Reading the interface of a minibinder for an HPr family protein

The starting design is a helical minibinder of 93 residues, modelled against an HPr family phosphocarrier protein from Eubacteriales. Every structure and binding outcome here is computed, not measured.

Target sequence: MKTYVIHLDTVQNLKDYLYMLGSFSFTGIVATDCANVQPEDILSLFDRCSDGTFVLMVQGCEEQVLESMEKYLEDCGLVCHNKKTA

Starting design: NNSPAQKKRDLKKLEAMNKDAKKAKRTADKVKASGSPKLLKELEAVLDKIREKHSLKELIRMAKSKDKEVRKLGKKVLRPIIEAITINIKASQ

Folding the sequences together gives this model.
């Protein structure tokens, strides 16, 4: 299981996130204090997660797909980490 | 915040965002119905203007407002923007 802190600050971020959901085959949830939210349920995400920031928990994904998805998230600036490979 | 002045500012921002969101949704619906490349280009331009003029972070804050009127309007604005972006992505694939 891998977790990612996702930041949706701009309309471009939202577009890139929605594109990611349609482009990569994975199973996952966004865990909140009260309930799990499906990653594609954007209105519930914003209701339950502060300031467009949330934790995506990837529960099932092929390793090659996960690597491509991680690269996409980093390239789009959707995740907040240090740039170890840059 | 809960101040009357903040509420007035929030509603004014939301009214401006709502006008643009409605245009985006109307344009997106036309793209979905016809697949017109000209309308797809128009949809992209409308979404680019929304990106340039309005803050998603501010819209999210208002959609989560403790004030019921601000919160309802914020969610009303946010939904058609999400739908328009989704249509844009599908039409571009």
């Amino acid at each position: 299981m891998k977790t990612y802190v996702i930041h949706l600050d701009t309309v471009q971020n939202l577009k890139d996130y929605l594109y990611m959901l349609g482009s990569f085959s994975f199973t996952g949830i966004v865990a909140t204090d009260c309930a799990n939210v499906q990653p594609e349920d954007i209105l519930s995400l914003f209701d339950r997660c502060s300031d467009g920031t949330f934790v995506l928990m990837v529960q099932g994904c092929e390793e090659q797909v996960l690597e491509s998805m991680e690269k996409y998230l980093e390239d789009c600036g959707l995740v907040c980490h240090n740039k170890k490979t840059a | 915040n809960n101040s009357p002045a903040q509420k007035k500012r929030d509603l004014k921002k939301l009214e401006a965002m709502n006008k643009d969101a409605k245009k985006a949704k109307r344009t997106a619906d036309k793209v979905k119905a016809s697949g017109s490349p000209k309308l797809l280009k128009e949809l992209e331009a409308v979404l680019d203007k929304i990106r340039e003029k309005h803050s998603l972070k501010e819209l999210i804050r208002m959609a989560k407002s403790k004030d019921k009127e601000v919160r309802k309007l914020g969610k009303k604005v946010l939904r058609p923007i999400i739908e328009a972006i989704t249509i844009n992505i599908k039409a571009s694939q």

The binder's helix 4 lays L78, R79, I82, I85 and I89 across a largely hydrophobic surface on the target's helices, while its K75 pairs with target D47. Helix 3 runs from the target loop around D9 toward target F46, and helix 2 reaches target V11 and Q12. Each trial swaps binder residues in the current lead, the best design so far, which is initially this one.

Trial 1 is I89E. In helix 4, I89 rests against target K15, L18 and Y19. Would this variant improve on the current lead?

Prediction: No, a setback. E89 keeps target K15 and L18 but loses Y19, which binder Q93 now touches. Binder I82 gains target F46, and binder R51 loses target Q12. A charged side chain probably suits this greasy patch less well.

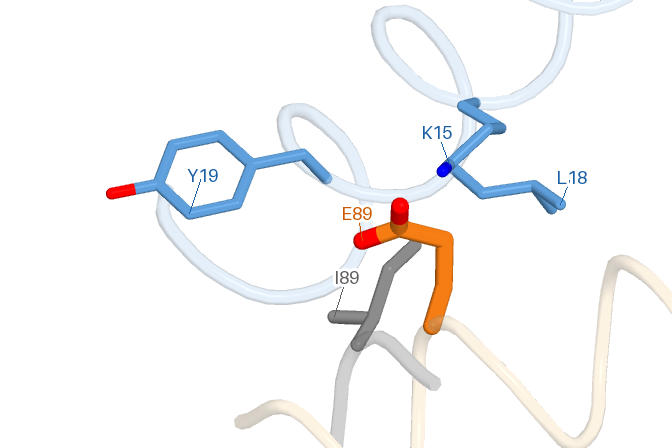
I89E beside target K15, L18 and Y19, with the old side chain gray, the new one orange and target residues blue. In every panel, a dashed line is a polar contact in that particular model; the text goes by what most predictions agree on, which may be fewer bonds.

Trial 2 is I82L+N88Y, both in helix 4. I82 sits on target I42 and L43, while N88 grazes target K15. Is binding lower or higher afterward?

Prediction: Much lower. The binder has no reliable placement, so no contacts show which swap is responsible.

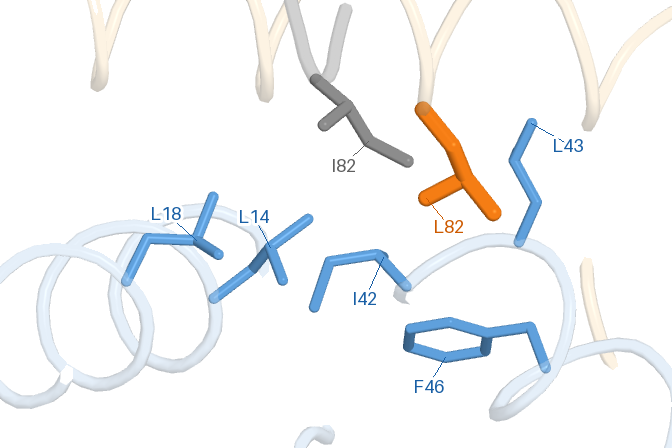
I82L near target L14, L18, I42, L43 and F46.

Trial 3 is L56Y+R79V. L56, in helix 3, nestles among target L8, D9, T10 and L14, and R79 leans on target L43. Which binds more tightly, the variant or the current lead?

Prediction: The current lead, by far. No dependable complex emerges. Tyrosine may be too bulky for the space beside the target loop.

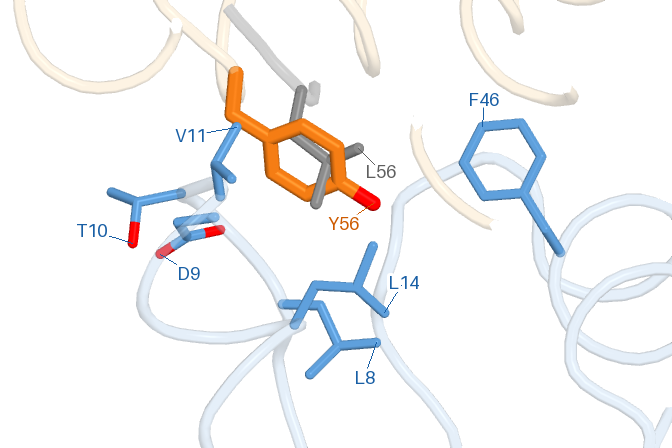
L56Y among target L8, D9, T10, V11, L14 and F46.

Trial 4 is L56R+K75R. It changes the same loop-facing leucine and the lysine that forms a salt bridge with target D47. Does the pair gain affinity?

Prediction: No, affinity falls sharply, and the binder's position becomes uncertain. Arginine preserves the charge at 75, so burying a charge at 56 seems the likelier problem, though neither swap is isolated.

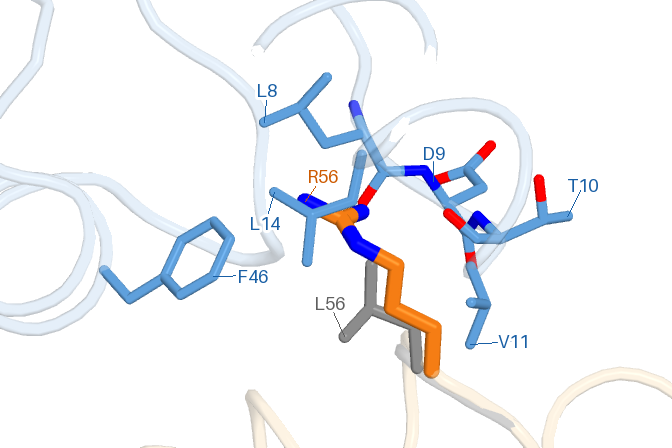
L56R overlaid on the earlier design's pose, near target L8, D9, T10 and L14.

Trial 5 is R79V alone, replacing the arginine that lies against target L43. Does it hurt or help binding?

Prediction: Neither, and the current lead stays. V79 still touches target L43, suggesting that a little hydrocarbon suffices and the charge is dispensable. This also points to L56Y as the main liability in trial 3.

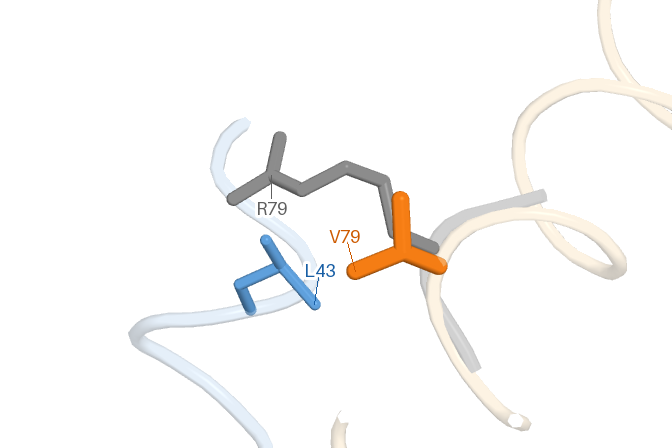
R79V beside target L43.

Trial 6 is L78W+I89Y. Along helix 4, L78 covers target L43 and F46, and I89 meets target K15, L18 and Y19. Are these aromatic swaps harmful or helpful to the complex?

Prediction: Very harmful. No convincing bound arrangement remains. Either large ring might prevent the helix from lying close to the target.

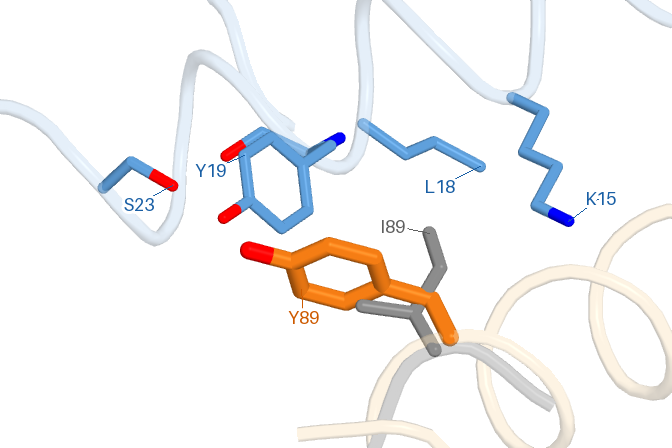
I89Y overlaid on the earlier design's pose, with target K15, L18, Y19 and S23.

Trial 7 is L56P+I82L. L56 contacts the target's D9 loop and L14, and I82 contacts target I42 and L43. Would adopting this variant improve the design?

Prediction: No, a major setback, with no trustworthy pose. Proline lacks a backbone NH and could distort helix 3, but I82L may also contribute.

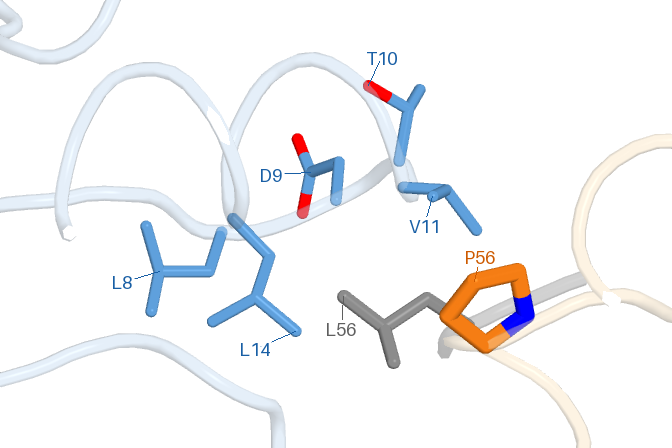
L56P beside target L8, D9, T10, V11 and L14.

Trial 8 is K57T+I60L, in helix 3. The backbone of K57 hydrogen-bonds to that of target D9, and I60 touches target F46. Does binding go down or up?

Prediction: Far down. The binder cannot be placed with confidence. Threonine's weaker helix preference or leucine's different branching could disturb the fit, but the two effects cannot be separated.

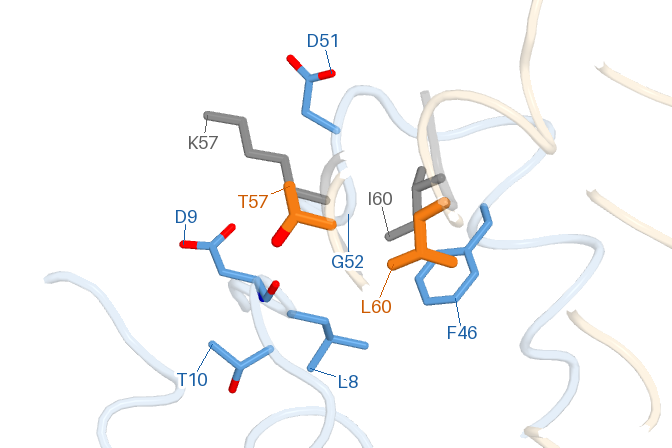
K57T+I60L overlaid on the earlier design's pose, near target D9, T10 and F46.

Trial 9 is K64Y. K64, in helix 3, lies against target F46 and hydrogen-bonds to the backbone of target F46 and C49. Does the variant or the current lead bind more tightly?

Prediction: The current lead, by a wide margin. The variant has no well-defined binding position. A rigid ring probably cannot present its hydrogen-bond donor where the target backbone accepts one.

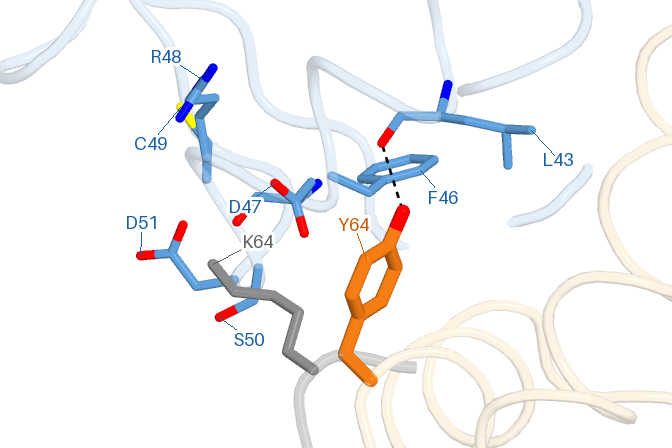
K64Y near target F46, D47, C49 and S50.

Trial 10 is I50M+I60F. I50, in helix 2, only brushes target V11, while I60 rests on target F46. Is this a gain in affinity?

Prediction: No, affinity drops. F60 reaches target D9 and T10 as well as F46, but M50 makes no consistent contact and binder R51 loses target V11. The ring may nudge the binder out of position, although M50 could share the blame.

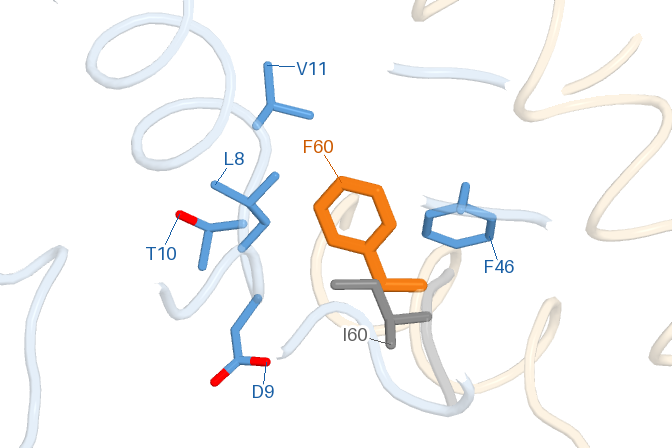
I60F near target D9, T10 and F46, with the old binder overlaid on the new pose.

Trial 11 is R51L+K64Q. R51, in helix 2, lies across target V11 and Q12, and K64 bonds to the target backbone at F46 and C49. Does the pair hurt or help?

Prediction: It hurts greatly. L51 keeps only target V11, and Q64 bonds only to target F46. Binder L56 loses target D9 and T10, while binder K57 trades its backbone bond to target D9 for a salt bridge. This looser hold on the loop may explain the loss, whichever swap causes it.

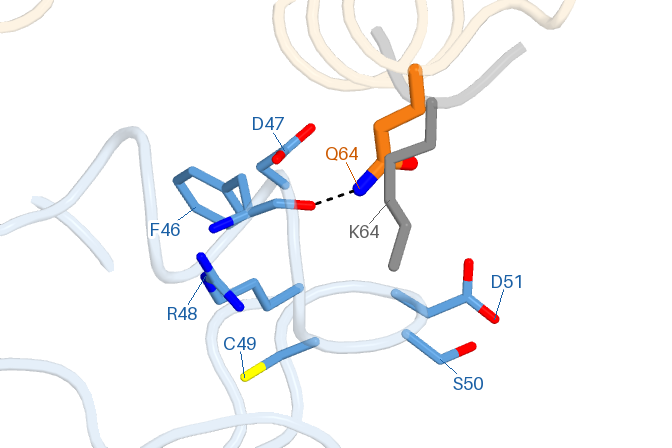
K64Q beside target F46, D47, C49 and S50.

Trial 12 is K75L, at the helix 4 lysine paired with target D47. Is it harmful or helpful to the complex?

Prediction: Severely harmful, leaving no credible pose. Leucine cannot form the salt bridge, and since it is the only change, that charge pair appears to be an important anchor.

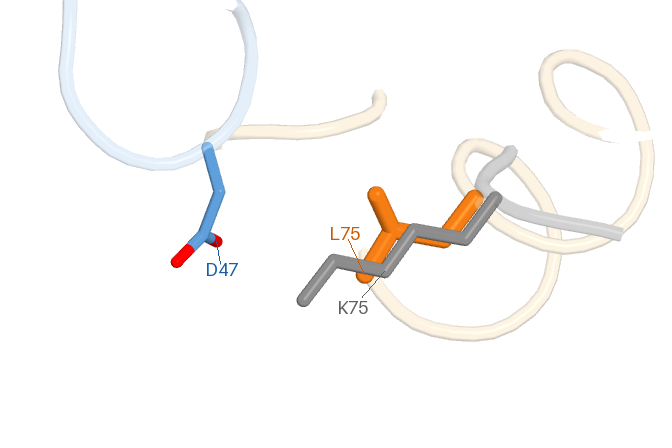
K75L beside target D47.

Trial 13 is R79L+I82W. Both old residues touch target L43, and I82 also touches target I42. Would this variant make a better lead?

Prediction: No, a large setback, with the binder's placement unresolved. Position 79 tolerates valine, so crowding by tryptophan at 82 is the more plausible cause.

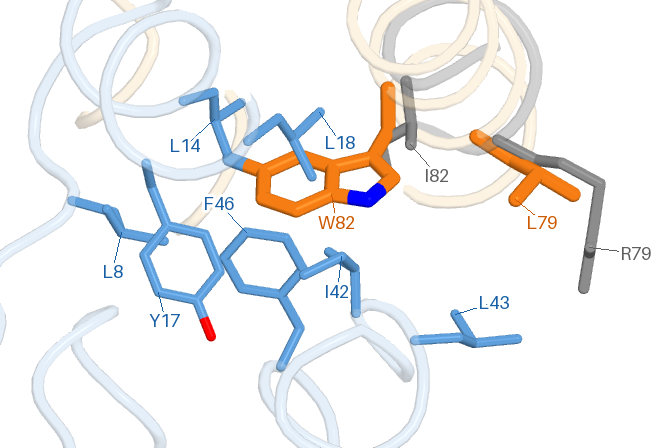
R79L+I82W near target L14, L18, I42, L43 and F46.

Trial 14 is K57Q+K64I. Both lysines bond to the target backbone, K57 at target D9 and K64 at target F46 and C49. Is binding lower or higher?

Prediction: Far lower, with no reliable complex to inspect. Glutamine could keep a bond made through the backbone, whereas isoleucine's side chain has no donor, so suspicion falls mainly on K64I.

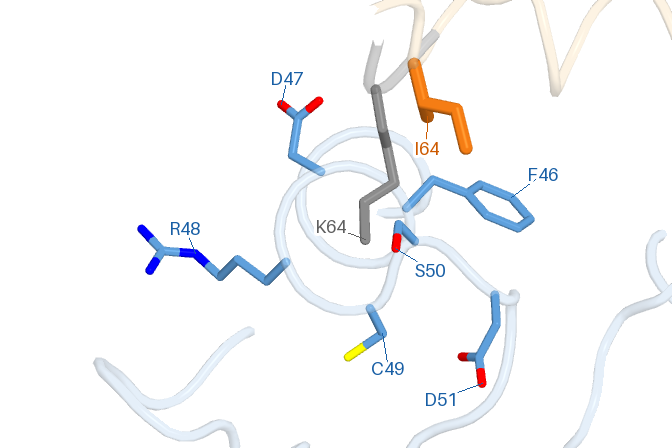
K64I near target F46, D47, C49 and S50.

Trial 15 is L56H+L78I. L56 fits against the target's D9 loop and L14, and L78 against target L43 and F46. Which holds the target more tightly, variant or current lead?

Prediction: The current lead, by a long way. The variant's pose is uncertain. Histidine's polar ring or isoleucine's branch near the backbone could each spoil a close hydrophobic fit.

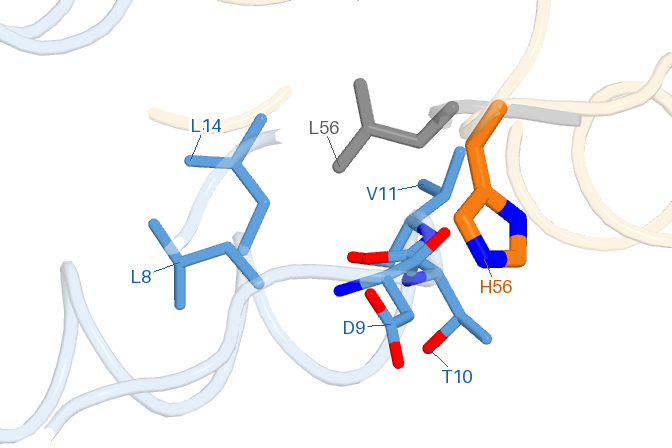
L56H overlaid on the earlier design's pose, with target L8, D9, T10 and L14.

Trial 16 is I82T, at the helix 4 position resting on target I42 and L43. Is this a gain-of-affinity swap?

Prediction: Yes, affinity improves, and the variant becomes the current lead. T82 keeps target I42 and gives up L43, while binder I50 gains target V11 and binder L56 gains target F46. Threonine is branched like isoleucine but smaller, which may let the neighbouring helices settle closer.

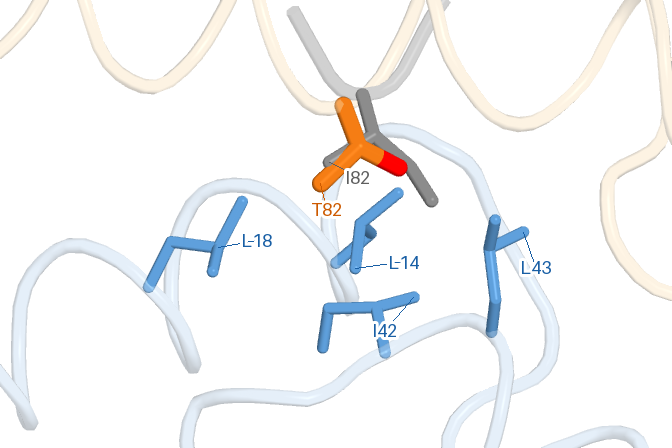
I82T among target L14, L18, I42 and L43.

Trial 17 adds K64N to the lead carrying I82T. Here K64 still hydrogen-bonds to the backbone of target F46 and C49. Does the swap hurt or help?

Prediction: It helps, and is carried forward. N64 keeps the bond to target F46, loses the one to C49, and joins binder I60 in touching target S50. A short amide seems to supply the donor while allowing a snugger approach to this loop.

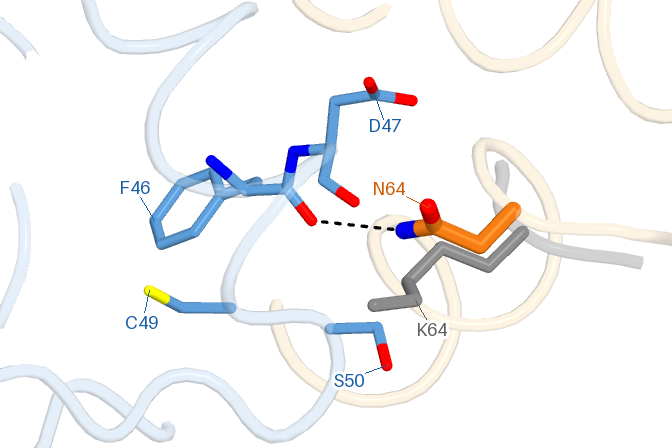
K64N beside target F46, D47, C49 and S50.

Trial 18 is L56V+N64Y. L56 now touches target L8, D9, T10, V11, L14 and F46, while N64 engages target F46 and S50. Is the pair harmful or helpful?

Prediction: Very harmful, and no pose is dependable. Tyrosine at 64 was already costly alone, and valine may be too short to fill leucine's space.

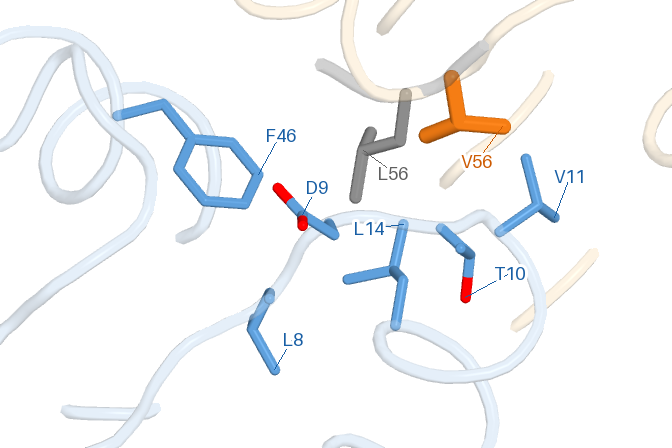
L56V overlaid on the earlier design's pose, near target L8, D9, T10, V11, L14 and F46.

Trial 19 is R51I+K53R, in helix 2. R51 contacts target V11 and Q12, while K53 has no lasting contact with the target. Would this variant improve on the current lead?

Prediction: Yes, an improvement, and both swaps are kept. I51 touches the same target residues and R53 remains without a steady partner, so the contacts do not explain the gain. Isoleucine may suit target V11 better, but neither swap is tested alone.

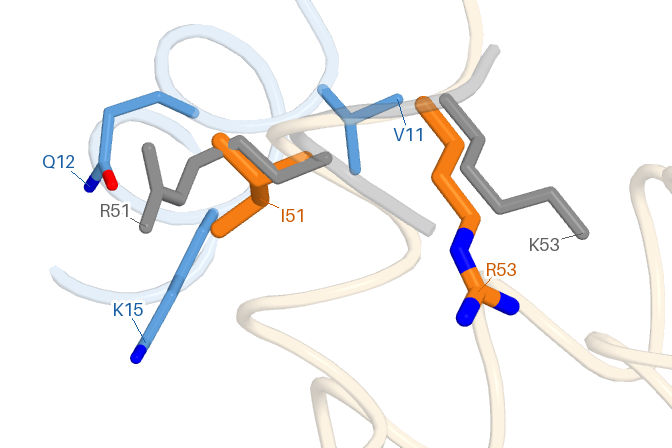
R51I+K53R with target V11, Q12 and K15.

The best design overall carries R51I+K53R+K64N+I82T. It is predicted to bind far better than the start, and its interface is modelled with confidence.

Final design: NNSPAQKKRDLKKLEAMNKDAKKAKRTADKVKASGSPKLLKELEAVLDKIIERHSLKELIRMANSKDKEVRKLGKKVLRPITEAITINIKASQ

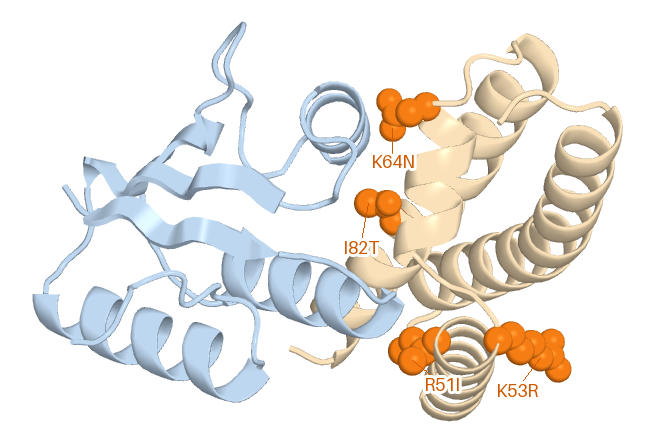
The final complex, with the target pale blue, the binder pale orange and side chains that differ from the start as orange spheres.

For this target, the predictions favor a closely fitted hydrophobic centre: binder L56 against the target's D9 loop, L14 and F46, with binder I60 and L78 also around target F46. Those positions change only in paired swaps, so their exact preferences are less certain. Binder I85, never varied, and I89 extend the surface over target L18, and isoleucine is preferred to glutamate at 89. Small threonine is favored at 82, isoleucine at 51 does well alongside R53, and 79 accepts arginine or valine.

Around that centre, the predictions favor well-placed polar anchors: a positive K75 for target D47, a short donor such as N64 for the backbone of target F46, and a backbone bond from position 57 to target D9. They argue against removing the charge at 75, putting tyrosine or a nonpolar residue at 64, replacing L56, or crowding the interface with aromatic rings.